Interviewer: The target is a thyroglobulin type-1 domain-containing protein from Salmonidae: MKRPRTPCERARDAVINDPPGVYVPKCDCQGEYTPEQHWGSTGSSWCVTRTGQKIPGTETPPGTA

The starting design is a 92-residue minibinder: MEIKLDMVRRGNTLYVPAMIMDGGDIYQFVADLKNRRAMIIKVSPEGEKSELSREEYRRFLKMFEEERRRASPEYRRGISIIIEAIRRKIAQ

Where do they meet?

Designer: Binder strands and loops cover the target's Asp18 to Tyr23 loop, its strand residues Trp39 and Trp46, and part of a helix. All structures and binding outcomes here are computed predictions, not measurements.

Interviewer: Is Val8Pro with Pro17Glu an upgrade over this parent sequence?

Designer: No, it's predicted to be a large downgrade, with no reliable bound arrangement. Binder Val8 grazes target Pro20 and Gly21, while binder Pro17 rests against target Gly21 and Trp39. A new proline could disrupt the first strand, or glutamate could bury a charge.

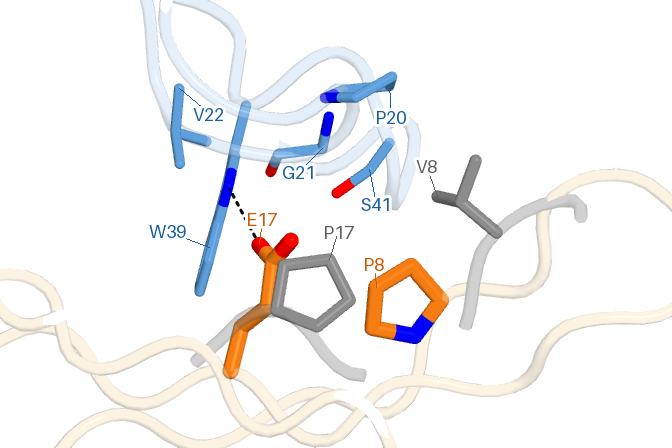
Pro17Glu and Val8Pro near target Pro20, Gly21 and Trp39, with old side chains gray, new ones orange and target residues blue. These views use one predicted model apiece and draw its polar contacts as dashes; some don't hold up in repeat predictions, and the text doesn't count them.

Interviewer: Is Met19Phe likely to reinforce the interaction?

Designer: No, it likely undermines it. From the second strand, either residue meets target Tyr23, Trp39 and Trp46. Flexible methionine may fit among those rings better than rigid phenylalanine.

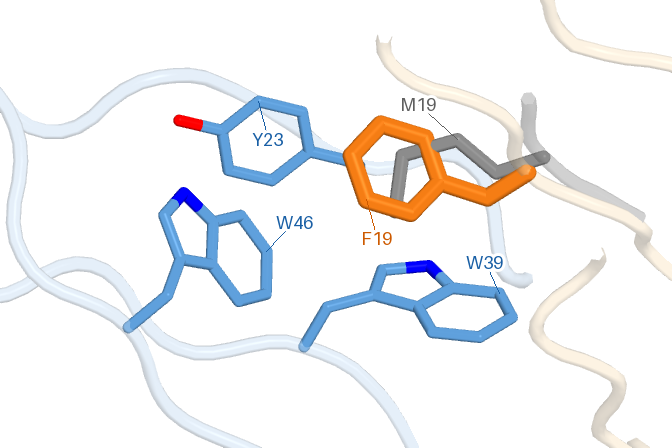
Met19Phe beside target Tyr23, Trp39 and Trp46.

Interviewer: How does Leu5Phe with Pro17Asp stack up against the parent sequence?

Designer: Behind it, in predicted binding. Loop position 5 still skims target Trp39, position 17 still meets target Gly21 and Trp39, and binder Val8 settles against target Pro20. Either added bulk or a poorly solvated charge could be responsible.

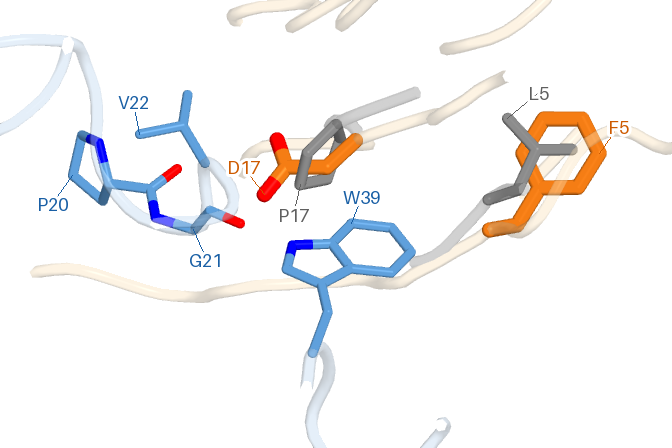
Pro17Asp and Leu5Phe near target Gly21 and Trp39.

Interviewer: Is binding lower or higher after Met39Pro?

Designer: Neither; the prediction is essentially the same. In the fourth strand, methionine lies against target Asp18 and Pro19, whereas proline hardly reaches Pro19. That packing seems to contribute little.

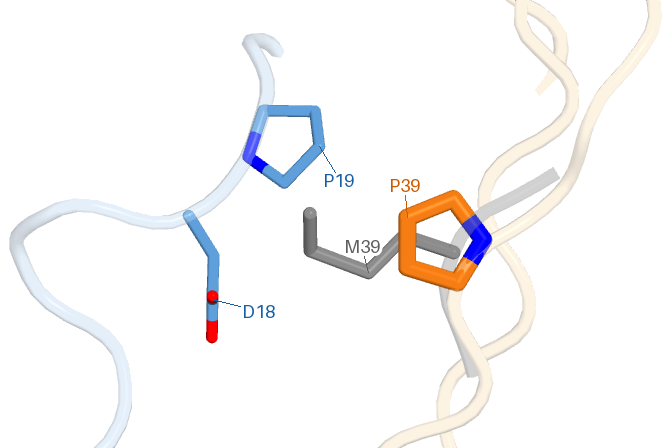
Met39Pro beside target Asp18 and Pro19.

Interviewer: After Asp6Phe and Met19Arg, how well does it bind?

Designer: Much less well, the prediction says, and its placement becomes uncertain. The binder gives up the aspartate that hydrogen-bonds to target Ser41 and puts a charge where methionine meets the aromatic cluster. Either could be costly.

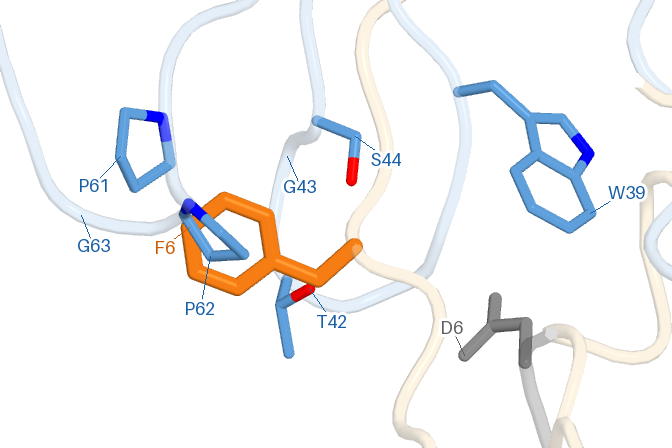
Asp6Phe, overlaid on the parent's pose, near target Trp39, Thr42 and Gly43.

Interviewer: What affinity change is expected for Met39Phe?

Designer: None to speak of is predicted. Phenylalanine keeps contact with target Pro19 but not Asp18. Since proline is tolerated too, this position looks permissive.

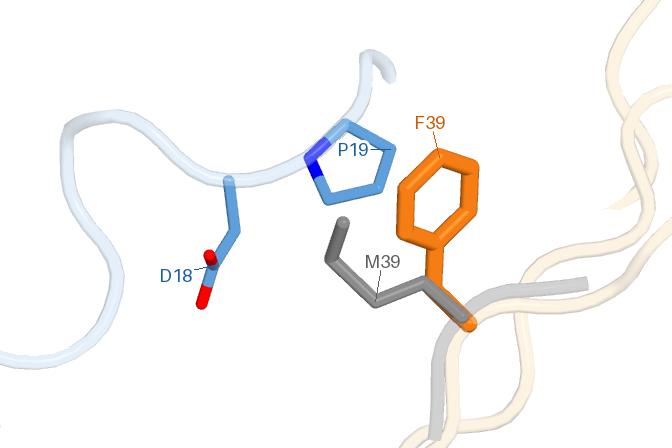
Met39Phe beside target Asp18 and Pro19.

Interviewer: Is Lys4Phe with Lys49Arg an upgrade?

Designer: No, it's a predicted sideways move. Both loop positions keep their roles: phenylalanine leans on target Trp39 as lysine does, and arginine preserves the salt bridge to target Asp18 and the hydrogen bond to target Ala14's backbone.

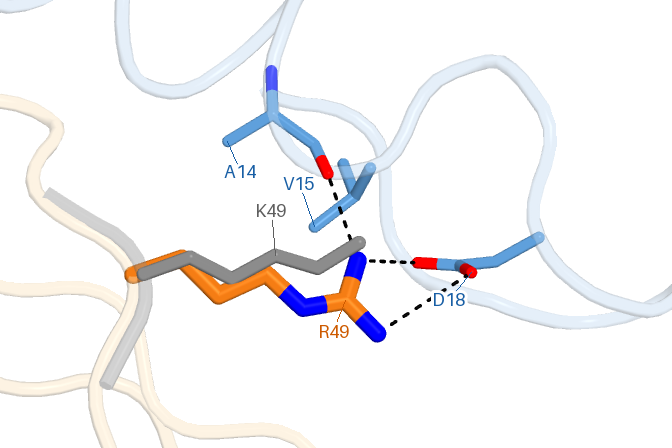
Lys49Arg near target Ala14, Val15 and Asp18.

Interviewer: Is the interaction likely to be reinforced by Asp6Tyr?

Designer: No, likely undermined. Aspartate nestles against target Trp39, Gly40 and Ser41, hydrogen-bonding to the serine's backbone and side chain. Tyrosine trades all that for contact with target Thr42, and binder Lys49 loses its salt bridge. This spot appears to suit a small hydrogen-bond acceptor.

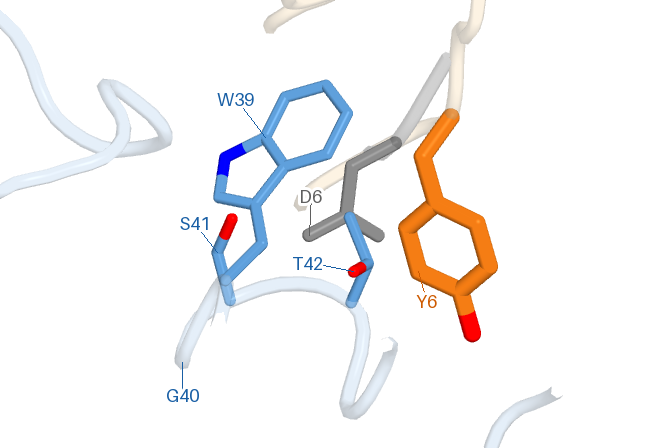
Asp6Tyr near target Trp39, Gly40, Ser41 and Thr42.

Interviewer: How does the variant with Pro17Arg and Glu46Asp compare?

Designer: It's predicted to fall far behind, without a convincing complex. Arginine may crowd target Gly21 and Trp39, where compact proline fits. But binder Glu46, whose backbone bonds to target Arg10, also changes, so the cause isn't isolated.

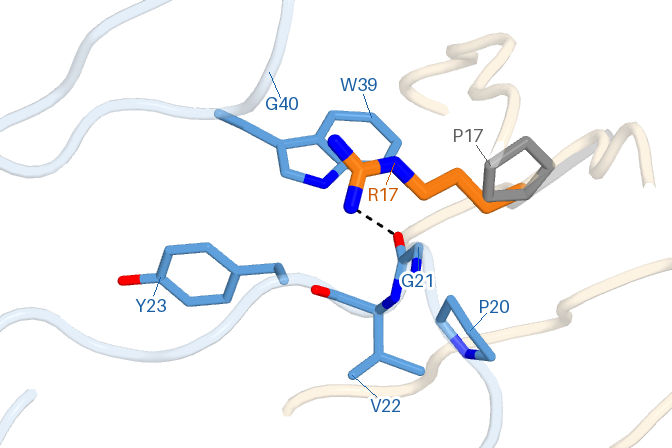
Pro17Arg near target Gly21, Tyr23 and Trp39.

Interviewer: Is binding lower or higher after Leu5Met with Gln28Glu?

Designer: Far lower in the prediction, with no dependable docking. Binder Gln28, in the third strand, touches target Val22 and Tyr23 and hydrogen-bonds to the latter's backbone. Glutamate lacks the amide donor, which could break that bond, though Leu5Met may contribute.

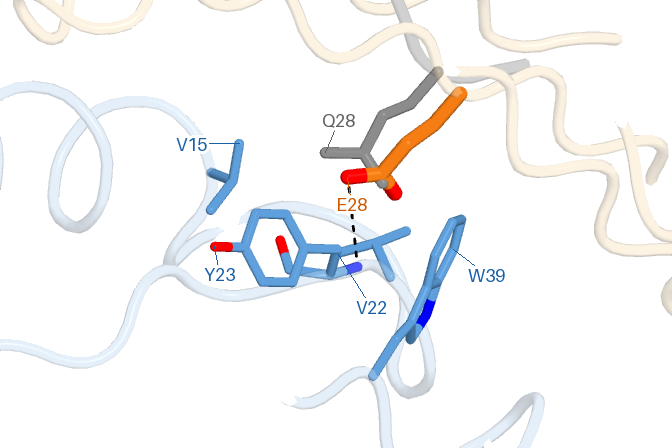
Gln28Glu near target Val22 and Tyr23.

Interviewer: How well does it bind after Tyr15Met?

Designer: It's expected to bind about as well as before. This second-strand position shifts its contact from target Pro20 to Pro19, apparently exchanging one nonpolar contact for a comparable one.

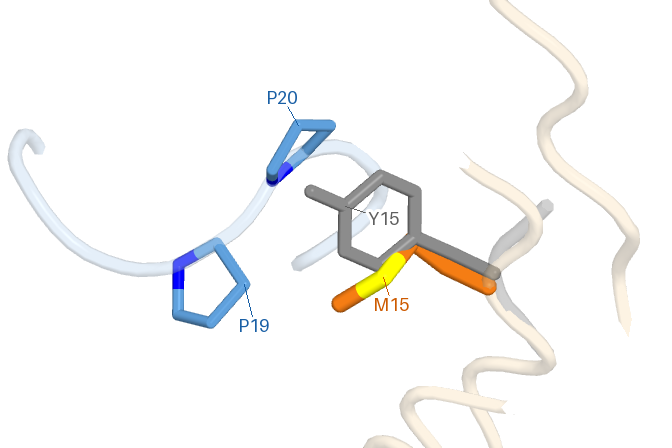
Tyr15Met beside target Pro19 and Pro20.

Interviewer: What is the expected affinity change for Glu2Tyr with Ile26Val?

Designer: A predicted increase, so this becomes the parent sequence. Loop residue Glu2 has no stable partner, whereas tyrosine reaches target Glu59. The smaller valine, in the third strand, keeps isoleucine's contact with target Tyr23, and binder Gly24 gains a backbone hydrogen bond to target Gln53. The neighboring loop may settle closer, but neither substitution can take sole credit.

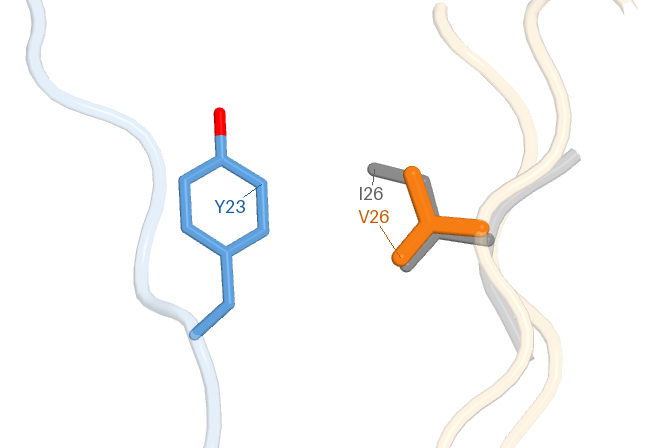
Ile26Val beside target Tyr23.

Interviewer: Is Tyr2Ser with Gly47Tyr an upgrade over that?

Designer: No, it's a large predicted downgrade, leaving no trustworthy pose. Serine removes the ring that meets target Glu59. Binder Gly47, in a loop, brushes target helix residues Pro7, Arg10, Ala11 and Ala14, where tyrosine may not fit. Either substitution could matter.

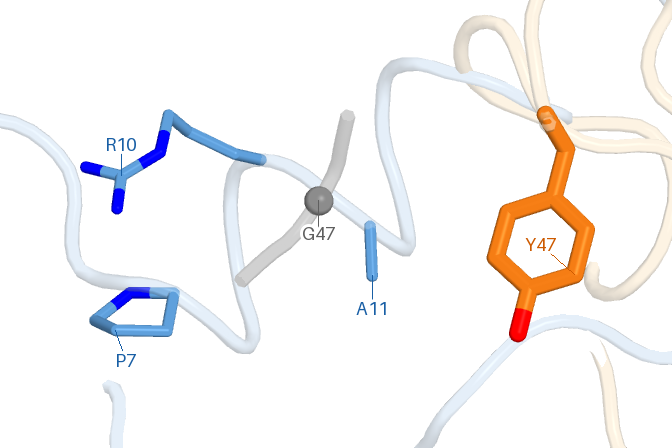
Gly47Tyr, overlaid on the parent's pose, near target Pro7, Arg10 and Ala11.

Interviewer: Is Leu5Phe alone likely to reinforce the interaction?

Designer: No, it likely undermines it. Phenylalanine only grazes target Trp39, as leucine does, plus Thr42. Meanwhile binder Asp6 loses its packing on target Trp39 and Gly40 and its bond to Ser41's backbone. The ring seems to displace its neighbor, so the earlier paired loss can't be pinned on Pro17Asp.

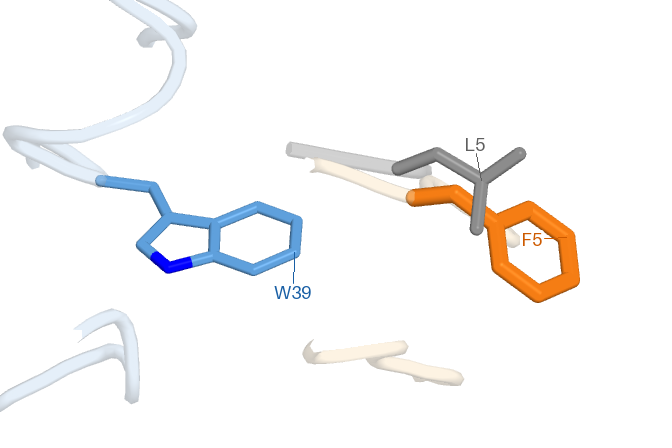
Leu5Phe beside target Trp39.

Interviewer: How does Met21Gln stack up against the parent sequence?

Designer: Ahead of it in predicted binding, and it's carried forward. Both side chains reach from the second strand to target Trp46 and Lys54. An amide may suit the lysine's polar surroundings, but the unchanged contacts don't explain the gain.

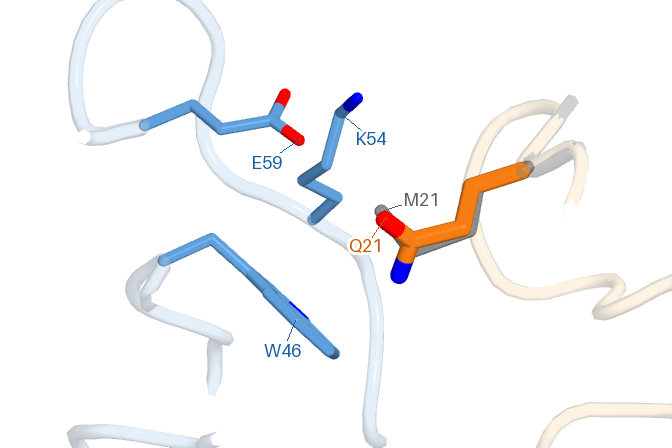
Met21Gln near target Trp46, Lys54 and Glu59.

Interviewer: Is binding lower or higher after Pro45Ala?

Designer: Higher, as modelled, so it joins the parent sequence. Either loop residue touches target Gly52 and makes a backbone hydrogen bond to target Tyr33. The contacts offer no explanation; perhaps removing proline's ring lets the loop relax.

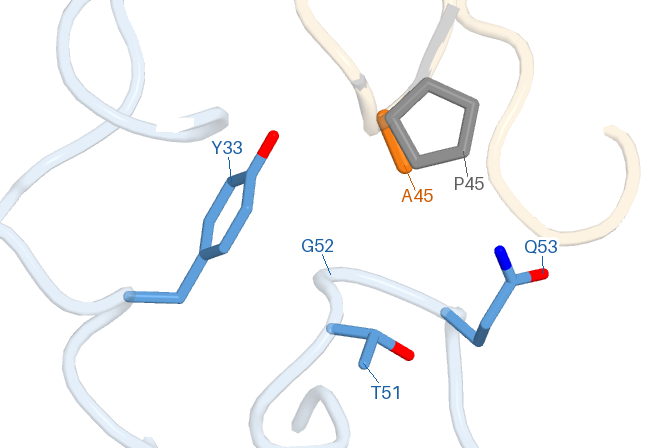
Pro45Ala near target Tyr33 and Gly52.

Interviewer: After Ile41Leu, how well does it bind?

Designer: About as well as before, by prediction, and isoleucine stays. This fourth-strand position switches from target Asp18 to Val15, while binder Lys49 loses its salt bridge but gains packing against target Ala14. Those changes may offset each other.

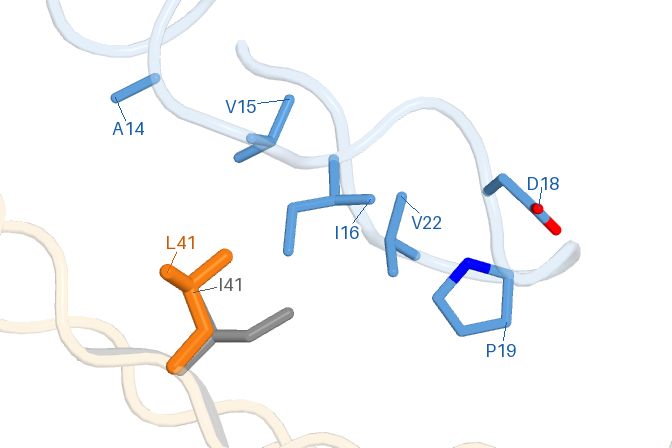
Ile41Leu near target Ala14, Val15 and Asp18.

Interviewer: Which design comes out best overall?

Designer: The one carrying Glu2Tyr, Met21Gln, Ile26Val and Pro45Ala: MYIKLDMVRRGNTLYVPAMIQDGGDVYQFVADLKNRRAMIIKVSAEGEKSELSREEYRRFLKMFEEERRRASPEYRRGISIIIEAIRRKIAQ

Its predicted binding is far better than the starting design's, and its interface is confidently modelled, although Tyr2 no longer appears among the steady contacts.

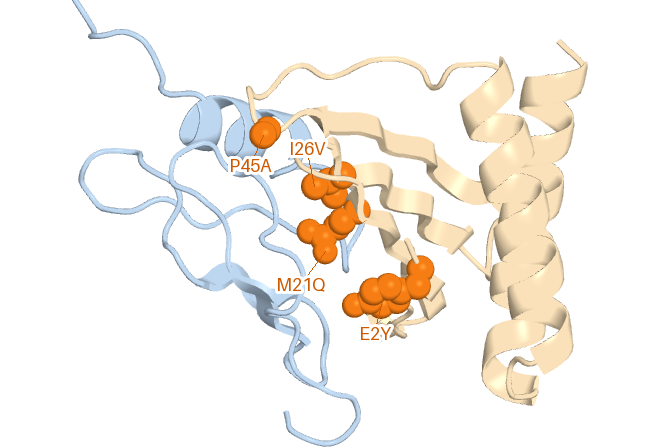
The final complex, with the target pale blue, the binder pale orange and the substituted side chains as orange spheres.

Interviewer: What does this target want from a binder?

Designer: The predictions favor flexible, nonpolar Met19 against the target's aromatic cluster and small, polar Asp6 bonding to target Ser41, with leucine beside it at position 5. They also favor glutamine at 21, alanine at 45, and Tyr2 with Val26 as a pair. Compact Pro17, amide-bearing Gln28 and tiny Gly47 look worth keeping, though that evidence comes only from double substitutions. Binder positions 4, 15, 39, 41 and 49 tolerate the replacements tried.

The predictions argue against aromatic rings at binder positions 5, 6 and 19 and, less certainly, against charge at 17, 19 or 28, proline at 8, and bulk at 47.